Side-chain edits in a nanobody against cytidine deaminase

The target, cytidine deaminase from Actinomycetota: MSIDWEALRVAAREAMTHAYAPYSKFPVGAAALVDDGRIVTGCNVENASYGLGLCAECGLVSALHASGGGRLVAFTCVDGHGELLMPCGRCRQLLFEHGGRDLLVETPDGPMRMDGFLPFAFGPDDLSR

The starting nanobody binder: EVQLVESGGGLVQPGGSLRLSCAASGFTFSEAIMAWFRQAPGKEREFVAESKRGREPIYGASVVGRFTMSRDDSKNTVYLQMNSLRAEDTAVYYCAAYAEPVPGAYQLYWGQGTLVTVSS

Predicted complex (target, then binder):
Amino acid sequence: MSIDWEALRVAAREAMTHAYAPYSKFPVGAAALVDDGRIVTGCNVENASYGLGLCAECGLVSALHASGGGRLVAFTCVDGHGELLMPCGRCRQLLFEHGGRDLLVETPDGPMRMDGFLPFAFGPDDLSR
Amino acid sequence: EVQLVESGGGLVQPGGSLRLSCAASGFTFSEAIMAWFRQAPGKEREFVAESKRGREPIYGASVVGRFTMSRDDSKNTVYLQMNSLRAEDTAVYYCAAYAEPVPGAYQLYWGQGTLVTVSS
Repeated sequence: MSIDWEALRVAAREAMTHAYAPYSKFPVGAAALVDDGRIVTGCNVENASYGLGLCAECGLVSALHASGGGRLVAFTCVDGHGELLMPCGRCRQLLFEHGGRDLLVETPDGPMRMDGFLPFAFGPDDLSR
Repeated sequence: EVQLVESGGGLVQPGGSLRLSCAASGFTFSEAIMAWFRQAPGKEREFVAESKRGREPIYGASVVGRFTMSRDDSKNTVYLQMNSLRAEDTAVYYCAAYAEPVPGAYQLYWGQGTLVTVSS
């Protein structure tokens, strides 16, 4: 039941080395533990048209479903120096959809629940009203 | 079975140097990410360095510029050259391997550790 945060960090740094970030020079890698024990990863992929860039979390969620679906239970994200990054607001909503309130996100102060990042989040239950 | 055996730890004076080795078996070494971590008493385990074949190593901020990681794929061995050692480098140093003995299920495997003491 314990989460191997070091293994997630290794996976995130590896993903970061594959990033396509020629414009910002700011590569990002992300890794998450799935509820079935898989580790899924993603890296940012920039575009010359800045509105079309893909964050690492986009690729991660796509990989989750391409490899069989499931729920995210732990998430970490690193920059080009291997240092922790907090997900941006859009990506917090994306992670919330696939991990919910209980998803643990690694922070410099230790793991934090997703509902600490996105309190009162809009979610699937709101659509079923 | 994955085995990682560290050696080369010991007592060294501040400013000195030490070289650690880690011999690996039980997985495809050339495809693994090999790493060094350390844990000082009462502290969380800290990332030190990692190496993957075909790219430059990645180092933790506290050791960059002082430590150098290398690998010898012919001997399934990684090394950590530690220079300009400081008292805060005192720790048990662990070799680790991020490997996939079961396809699709990467895990981090750990050695037993070797103690490095930096003291006058």

The binder initially sits against a target helix, where nonpolar Ala7, Val10 and Ala11 lie among charged Glu6, Arg13 and Glu14. Numbering is sequential along each chain, without an antibody scheme. All structures and binding effects here are computed and await experimental testing.

1. For the p.Glu50Tyr variant, predicted affinity declines sharply. In CDR2, Glu50 forms a salt bridge with target Arg13, which neutral, bulky tyrosine cannot reproduce. The variant has no reliable pose, so the lost charge is only a likely cause.

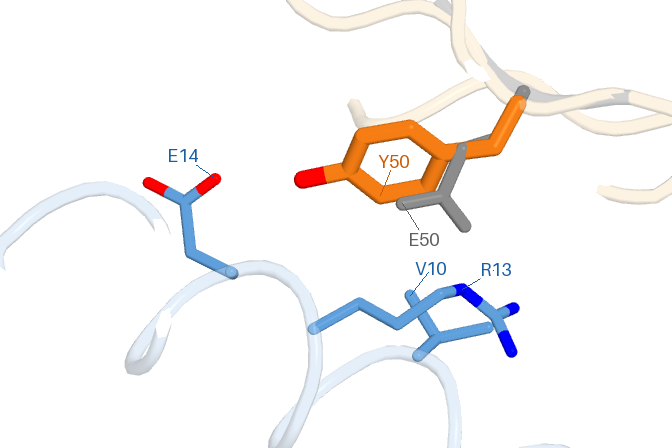
p.Glu50Tyr overlaid on the earlier pose near target Val10, Arg13 and Glu14, with the old side chain gray, the new orange and target residues blue. These views use one predicted model apiece and draw its polar contacts as dashes; the discussion ignores those that don't recur across predictions.

2. Where p.Ala105Val is made, predicted affinity climbs, and the edit is kept. Neither side chain at this CDR3 position steadily touches the target, so contacts leave the gain unexplained.

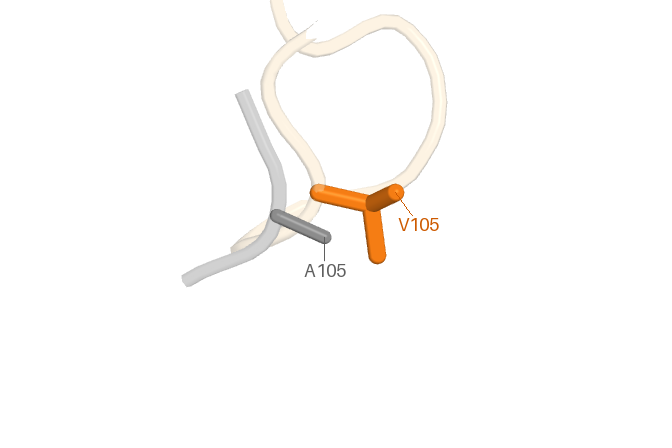
p.Ala105Val, with no target residue close enough to draw.

3. If p.Arg55Leu + p.Ile58Gln + p.Leu108Tyr is introduced, modelled binding goes down steeply, with no credible pose. Leucine cannot keep Arg55's salt bridge to target Glu14, while the other edits replace aliphatic groups resting on target Arg13 (Ile58) and Glu6 and Ala7 (Leu108). Their effects cannot be separated here.

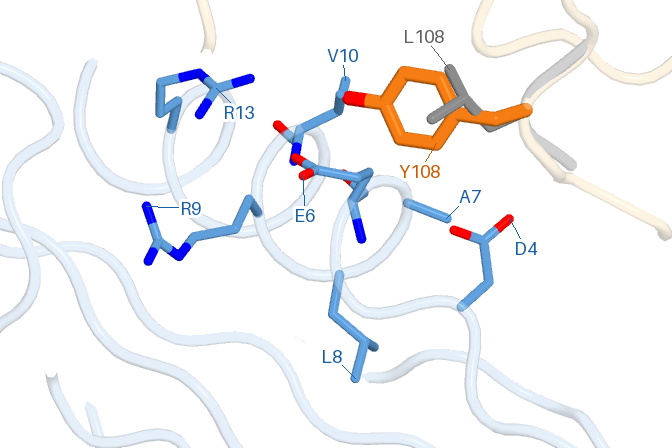
p.Leu108Tyr overlaid on the earlier pose near target Glu6, Ala7 and Val10.

4. The binder with p.Glu50Pro + p.Lys52Arg is predicted to fall far below the best design so far, and cannot be placed confidently. Proline removes the charge facing target Arg13 and may distort the backbone. Arginine retains the charge Lys52 offers target Glu14, but in a larger group.

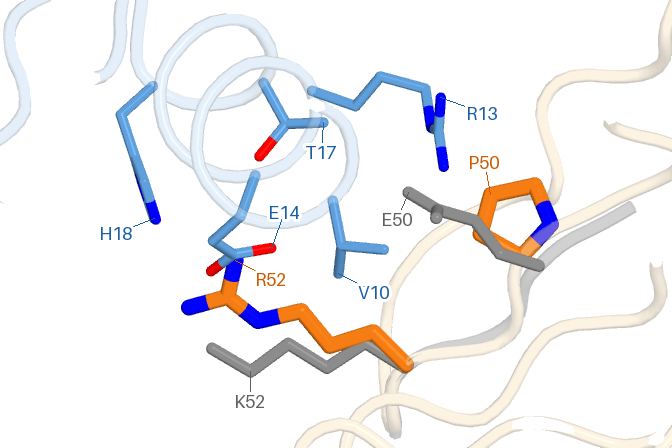
p.Glu50Pro + p.Lys52Arg overlaid on the earlier pose near target Arg13 and Glu14.

5. With p.Ile33Val + p.Tyr98Glu + p.Leu108Lys, the modelled complex seems much more loosely bound, and its pose is uncertain. Valine shortens a CDR1 side chain touching target Val10 and Glu14. The other edits bring charges to CDR3 positions covering target Ala7, Val10 and Ala11, where burial is probably costly.

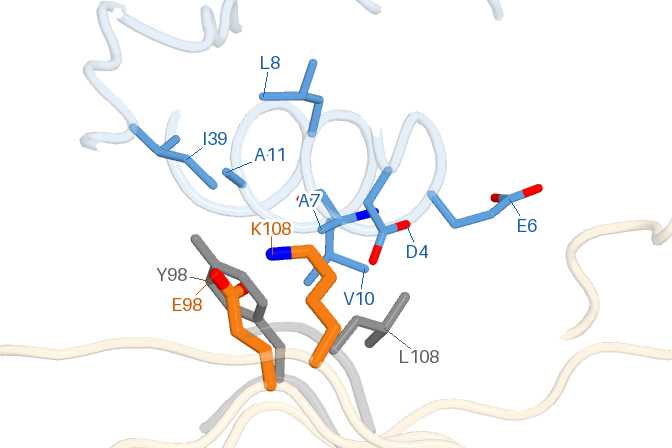
p.Tyr98Glu + p.Leu108Lys overlaid on the earlier pose near target Ala7, Val10 and Ala11.

6. For p.Leu108Tyr alone, predicted affinity declines. Tyrosine keeps target Glu6, exchanges Ala7 for Val10 and hydrogen-bonds to Arg13. Despite gains elsewhere, binder Ile33 and Phe37 lose their hold on the helix, suggesting that the ring disturbs neighbouring packing. The milder loss implies that the CDR2 edits contributed in design 3.

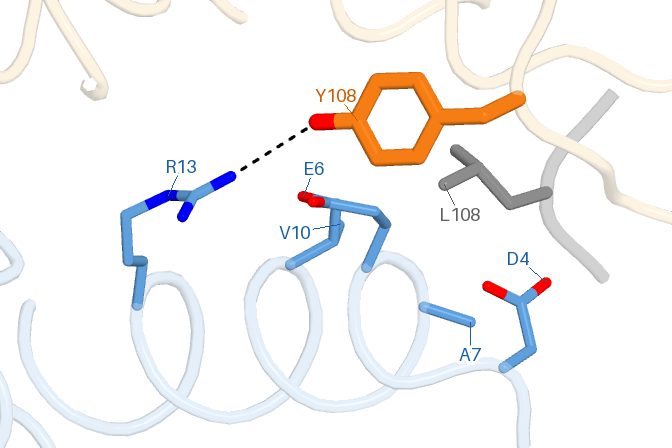
p.Leu108Tyr beside target Glu6, Ala7, Val10 and Arg13.

7. Where p.Tyr98Phe + p.Pro101Val + p.Val102Gln is made, predicted affinity climbs substantially, and all three edits are carried forward. Lacking the hydroxyl, Phe98 still covers target Ala7, Val10 and Ala11 and adds Ile39, on a strand. Positions 101 and 102 make no lasting contact, but binder Gly104 now bonds backbone to backbone with Ile39, and Val105 meets target Gly37. This wider interface plausibly explains the gain, though no single edit can be credited.

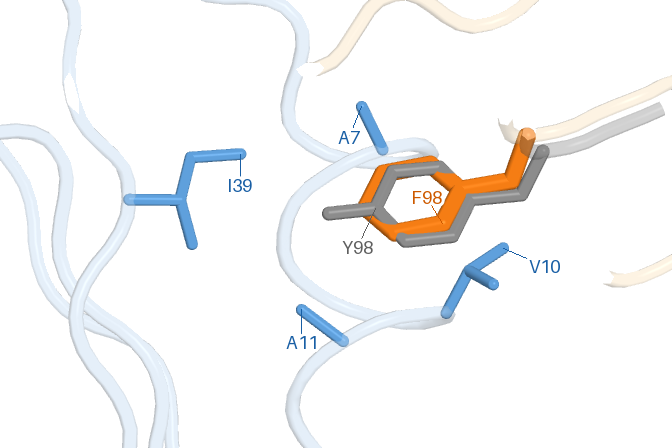
p.Tyr98Phe beside target Ala7, Val10, Ala11 and Ile39.

8. If p.Phe98Ser is introduced, computed binding goes down sharply, and no dependable pose remains. Small, polar serine presumably leaves bare the nonpolar patch that the ring covers between helix and strand.

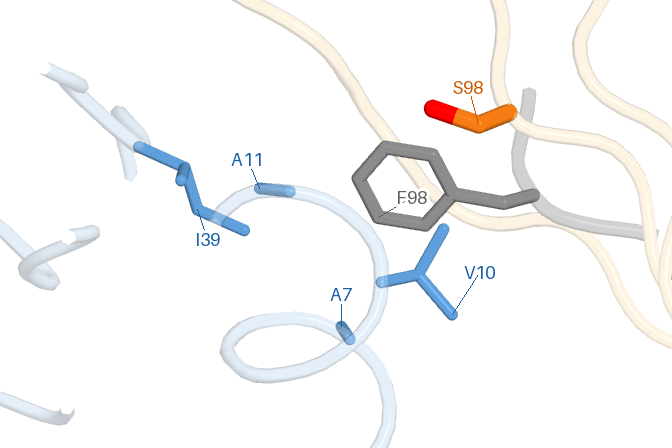
p.Phe98Ser near target Ala7, Val10, Ala11 and Ile39.

9. The binder with p.Val105Ala is predicted to underperform the best design so far by a wide margin. Valine now lies against target Gly37 and Arg38, whereas alanine makes no steady contact. Binder Gly104 and Tyr106 also lose target Ile39, so valine appears to hold the loop against the strand.

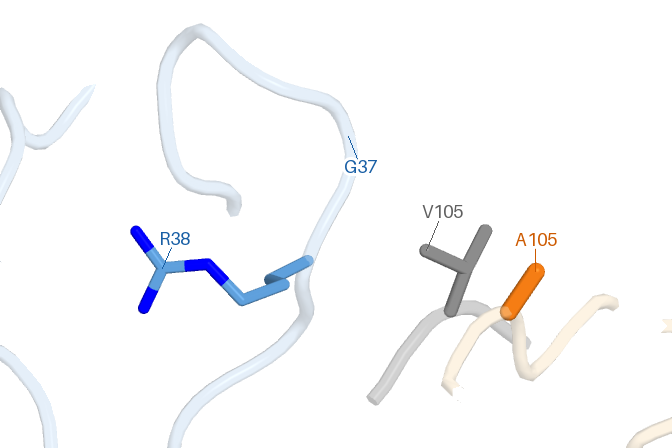
p.Val105Ala beside target Gly37 and Arg38.

10. With p.Glu50Val + p.Tyr106Met, the modelled complex seems far more loosely bound, and the pose shifts. Val50 touches target Val10 instead of pairing with Arg13, which binder Phe47 and Ile58 also leave. Met106 trades tyrosine's packing on target Ile39 for a backbone hydrogen bond. A new salt bridge from binder Arg45 to target Asp4 apparently cannot compensate.

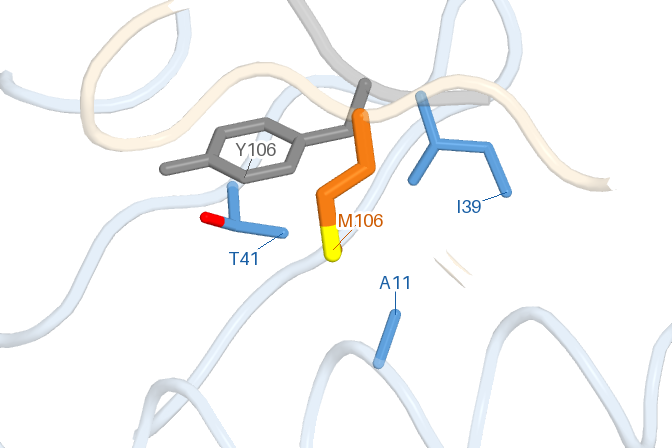
p.Tyr106Met near target Ala11, Ile39 and Thr41, with the old binder overlaid on the new pose.

11. For the p.Ile58Leu + p.Ala99Ile variant, predicted affinity improves, and both edits are retained. Ile58 rests on target Arg13 and Thr17, yet Leu58 only grazes Arg13, and position 99 has no steady contact before or after. The benefit may come from a shifted pose, in which framework Phe37 gains target Ala7 and Phe47 leaves Arg13 to pack against Glu6 and hydrogen-bond to it through the backbone.

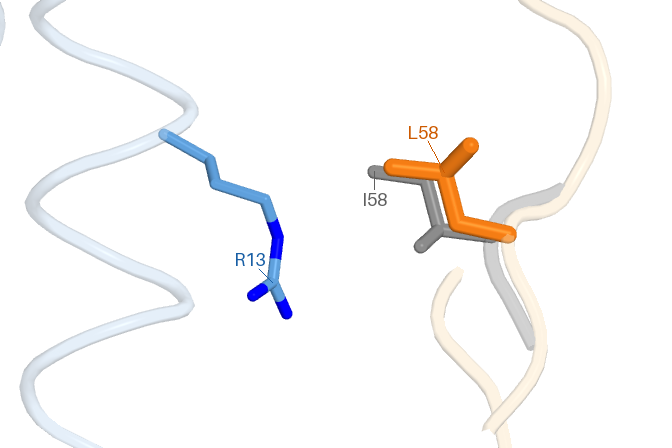
p.Ile58Leu beside target Arg13, with the old binder overlaid on the new pose.

12. Where p.Gln102Val + p.Tyr106Phe is made, predicted affinity is essentially preserved, and the edits are not adopted. Valine loosens glutamine's contact with target Ser67. Phe106 keeps tyrosine's backbone bond to target Ile39 and its packing on Thr41, suggesting that the hydroxyl is dispensable.

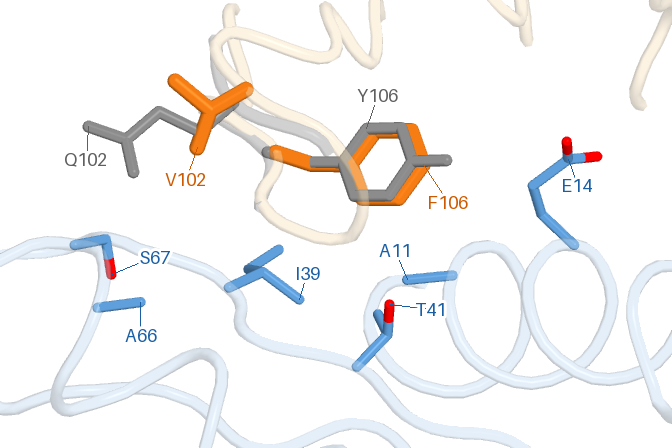
p.Gln102Val + p.Tyr106Phe near target Ile39, Thr41 and Ser67.

13. If p.Ile33Glu + p.Tyr106Asp is introduced, modelled binding goes down drastically, leaving no trustworthy pose. Ile33 touches target Glu14, which would likely repel glutamate, and aspartate removes the ring resting on target Thr41. Either could be responsible.

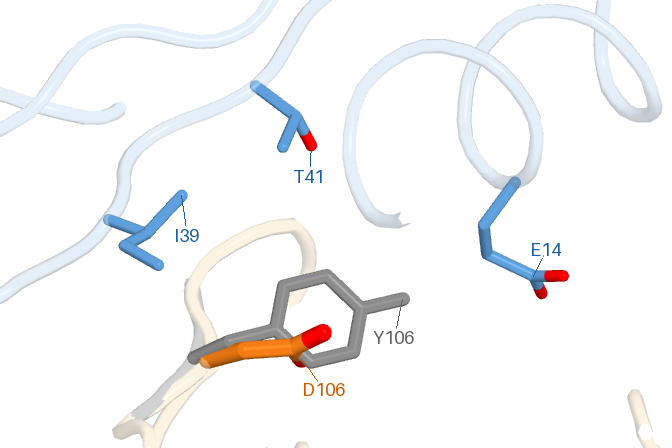
p.Tyr106Asp overlaid on the earlier pose near target Glu14, Ile39 and Thr41.

14. The binder with p.Glu50Ser + p.Phe98Ile + p.Gly104Ala is predicted to underperform the best design so far. Serine forfeits the salt bridge to target Arg13, and Ile98 keeps target Val10 but loses Ala7. Ala104 preserves glycine's backbone bonding to target Thr41, making the first two edits likelier causes.

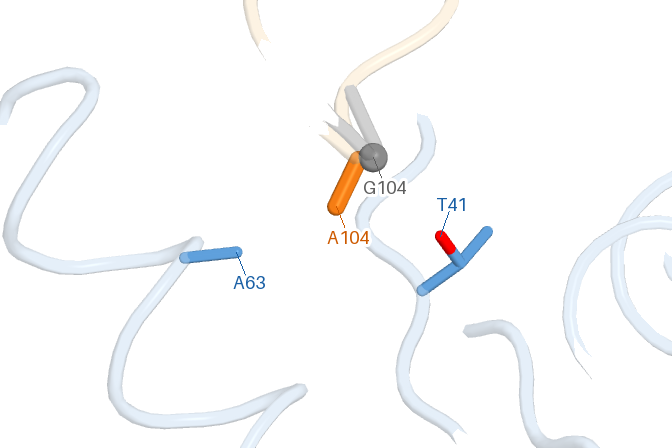
p.Gly104Ala beside target Thr41 and Ala63.

15. With p.Arg55Tyr + p.Phe98Leu, the modelled complex seems more loosely bound. Tyr55 loses arginine's salt bridge to target Glu14 and hydrogen bond to Thr17. Leu98 exchanges target Ala7 for Ala11, and binder Leu108 leaves target Ile39. Lost charge and altered packing may both contribute.

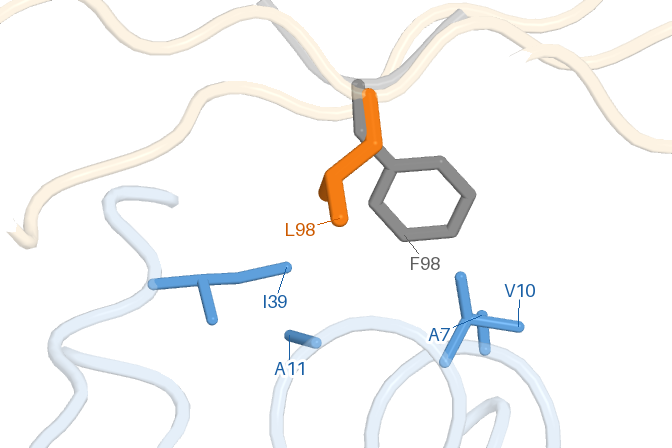
p.Phe98Leu beside target Ala7, Val10, Ala11 and Ile39.

The best design overall is design 11, with a confidently modelled interface and far stronger predicted binding than the start. It carries p.Ile58Leu + p.Tyr98Phe + p.Ala99Ile + p.Pro101Val + p.Val102Gln + p.Ala105Val.

Its sequence: EVQLVESGGGLVQPGGSLRLSCAASGFTFSEAIMAWFRQAPGKEREFVAESKRGREPLYGASVVGRFTMSRDDSKNTVYLQMNSLRAEDTAVYYCAAFIEVQPGVYQLYWGQGTLVTVSS

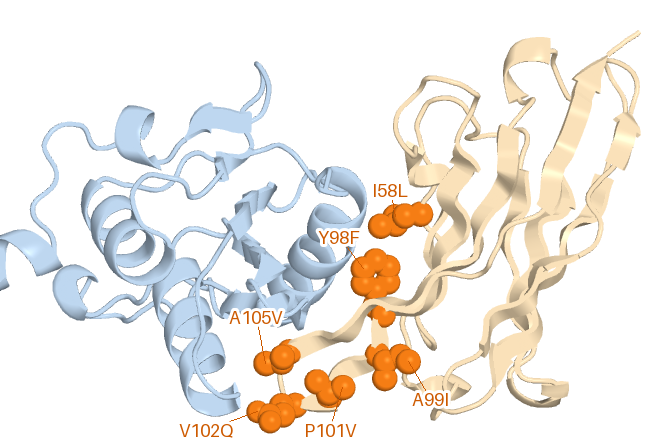
The final complex, with the target pale blue, the binder pale orange and side chains differing from the start as orange spheres.

The predictions favor a binder that spans the target's helix and neighbouring strand. On the helix, they favor complementary charges: binder Glu50 against target Arg13, and Lys52 and Arg55 against Glu14. Phenylalanine at binder position 98 suits target Ala7 and Val10, while framework Phe37, Phe47 and Trp110 cover the target from Asp4 to Val10.

Along the strand, they favor backbone hydrogen bonds from binder positions 104 and 106 to target Thr41 and Ile39, supported by valine at 105, an aromatic ring at 106 and leucine at 108. The clearest things to avoid are serine at 98, alanine at 105, and tyrosine at 50 or 108. Other replacements of Glu50 or Arg55, and new charges at 33, 98, 106 or 108, also look unfavorable, although that evidence comes only from combined edits.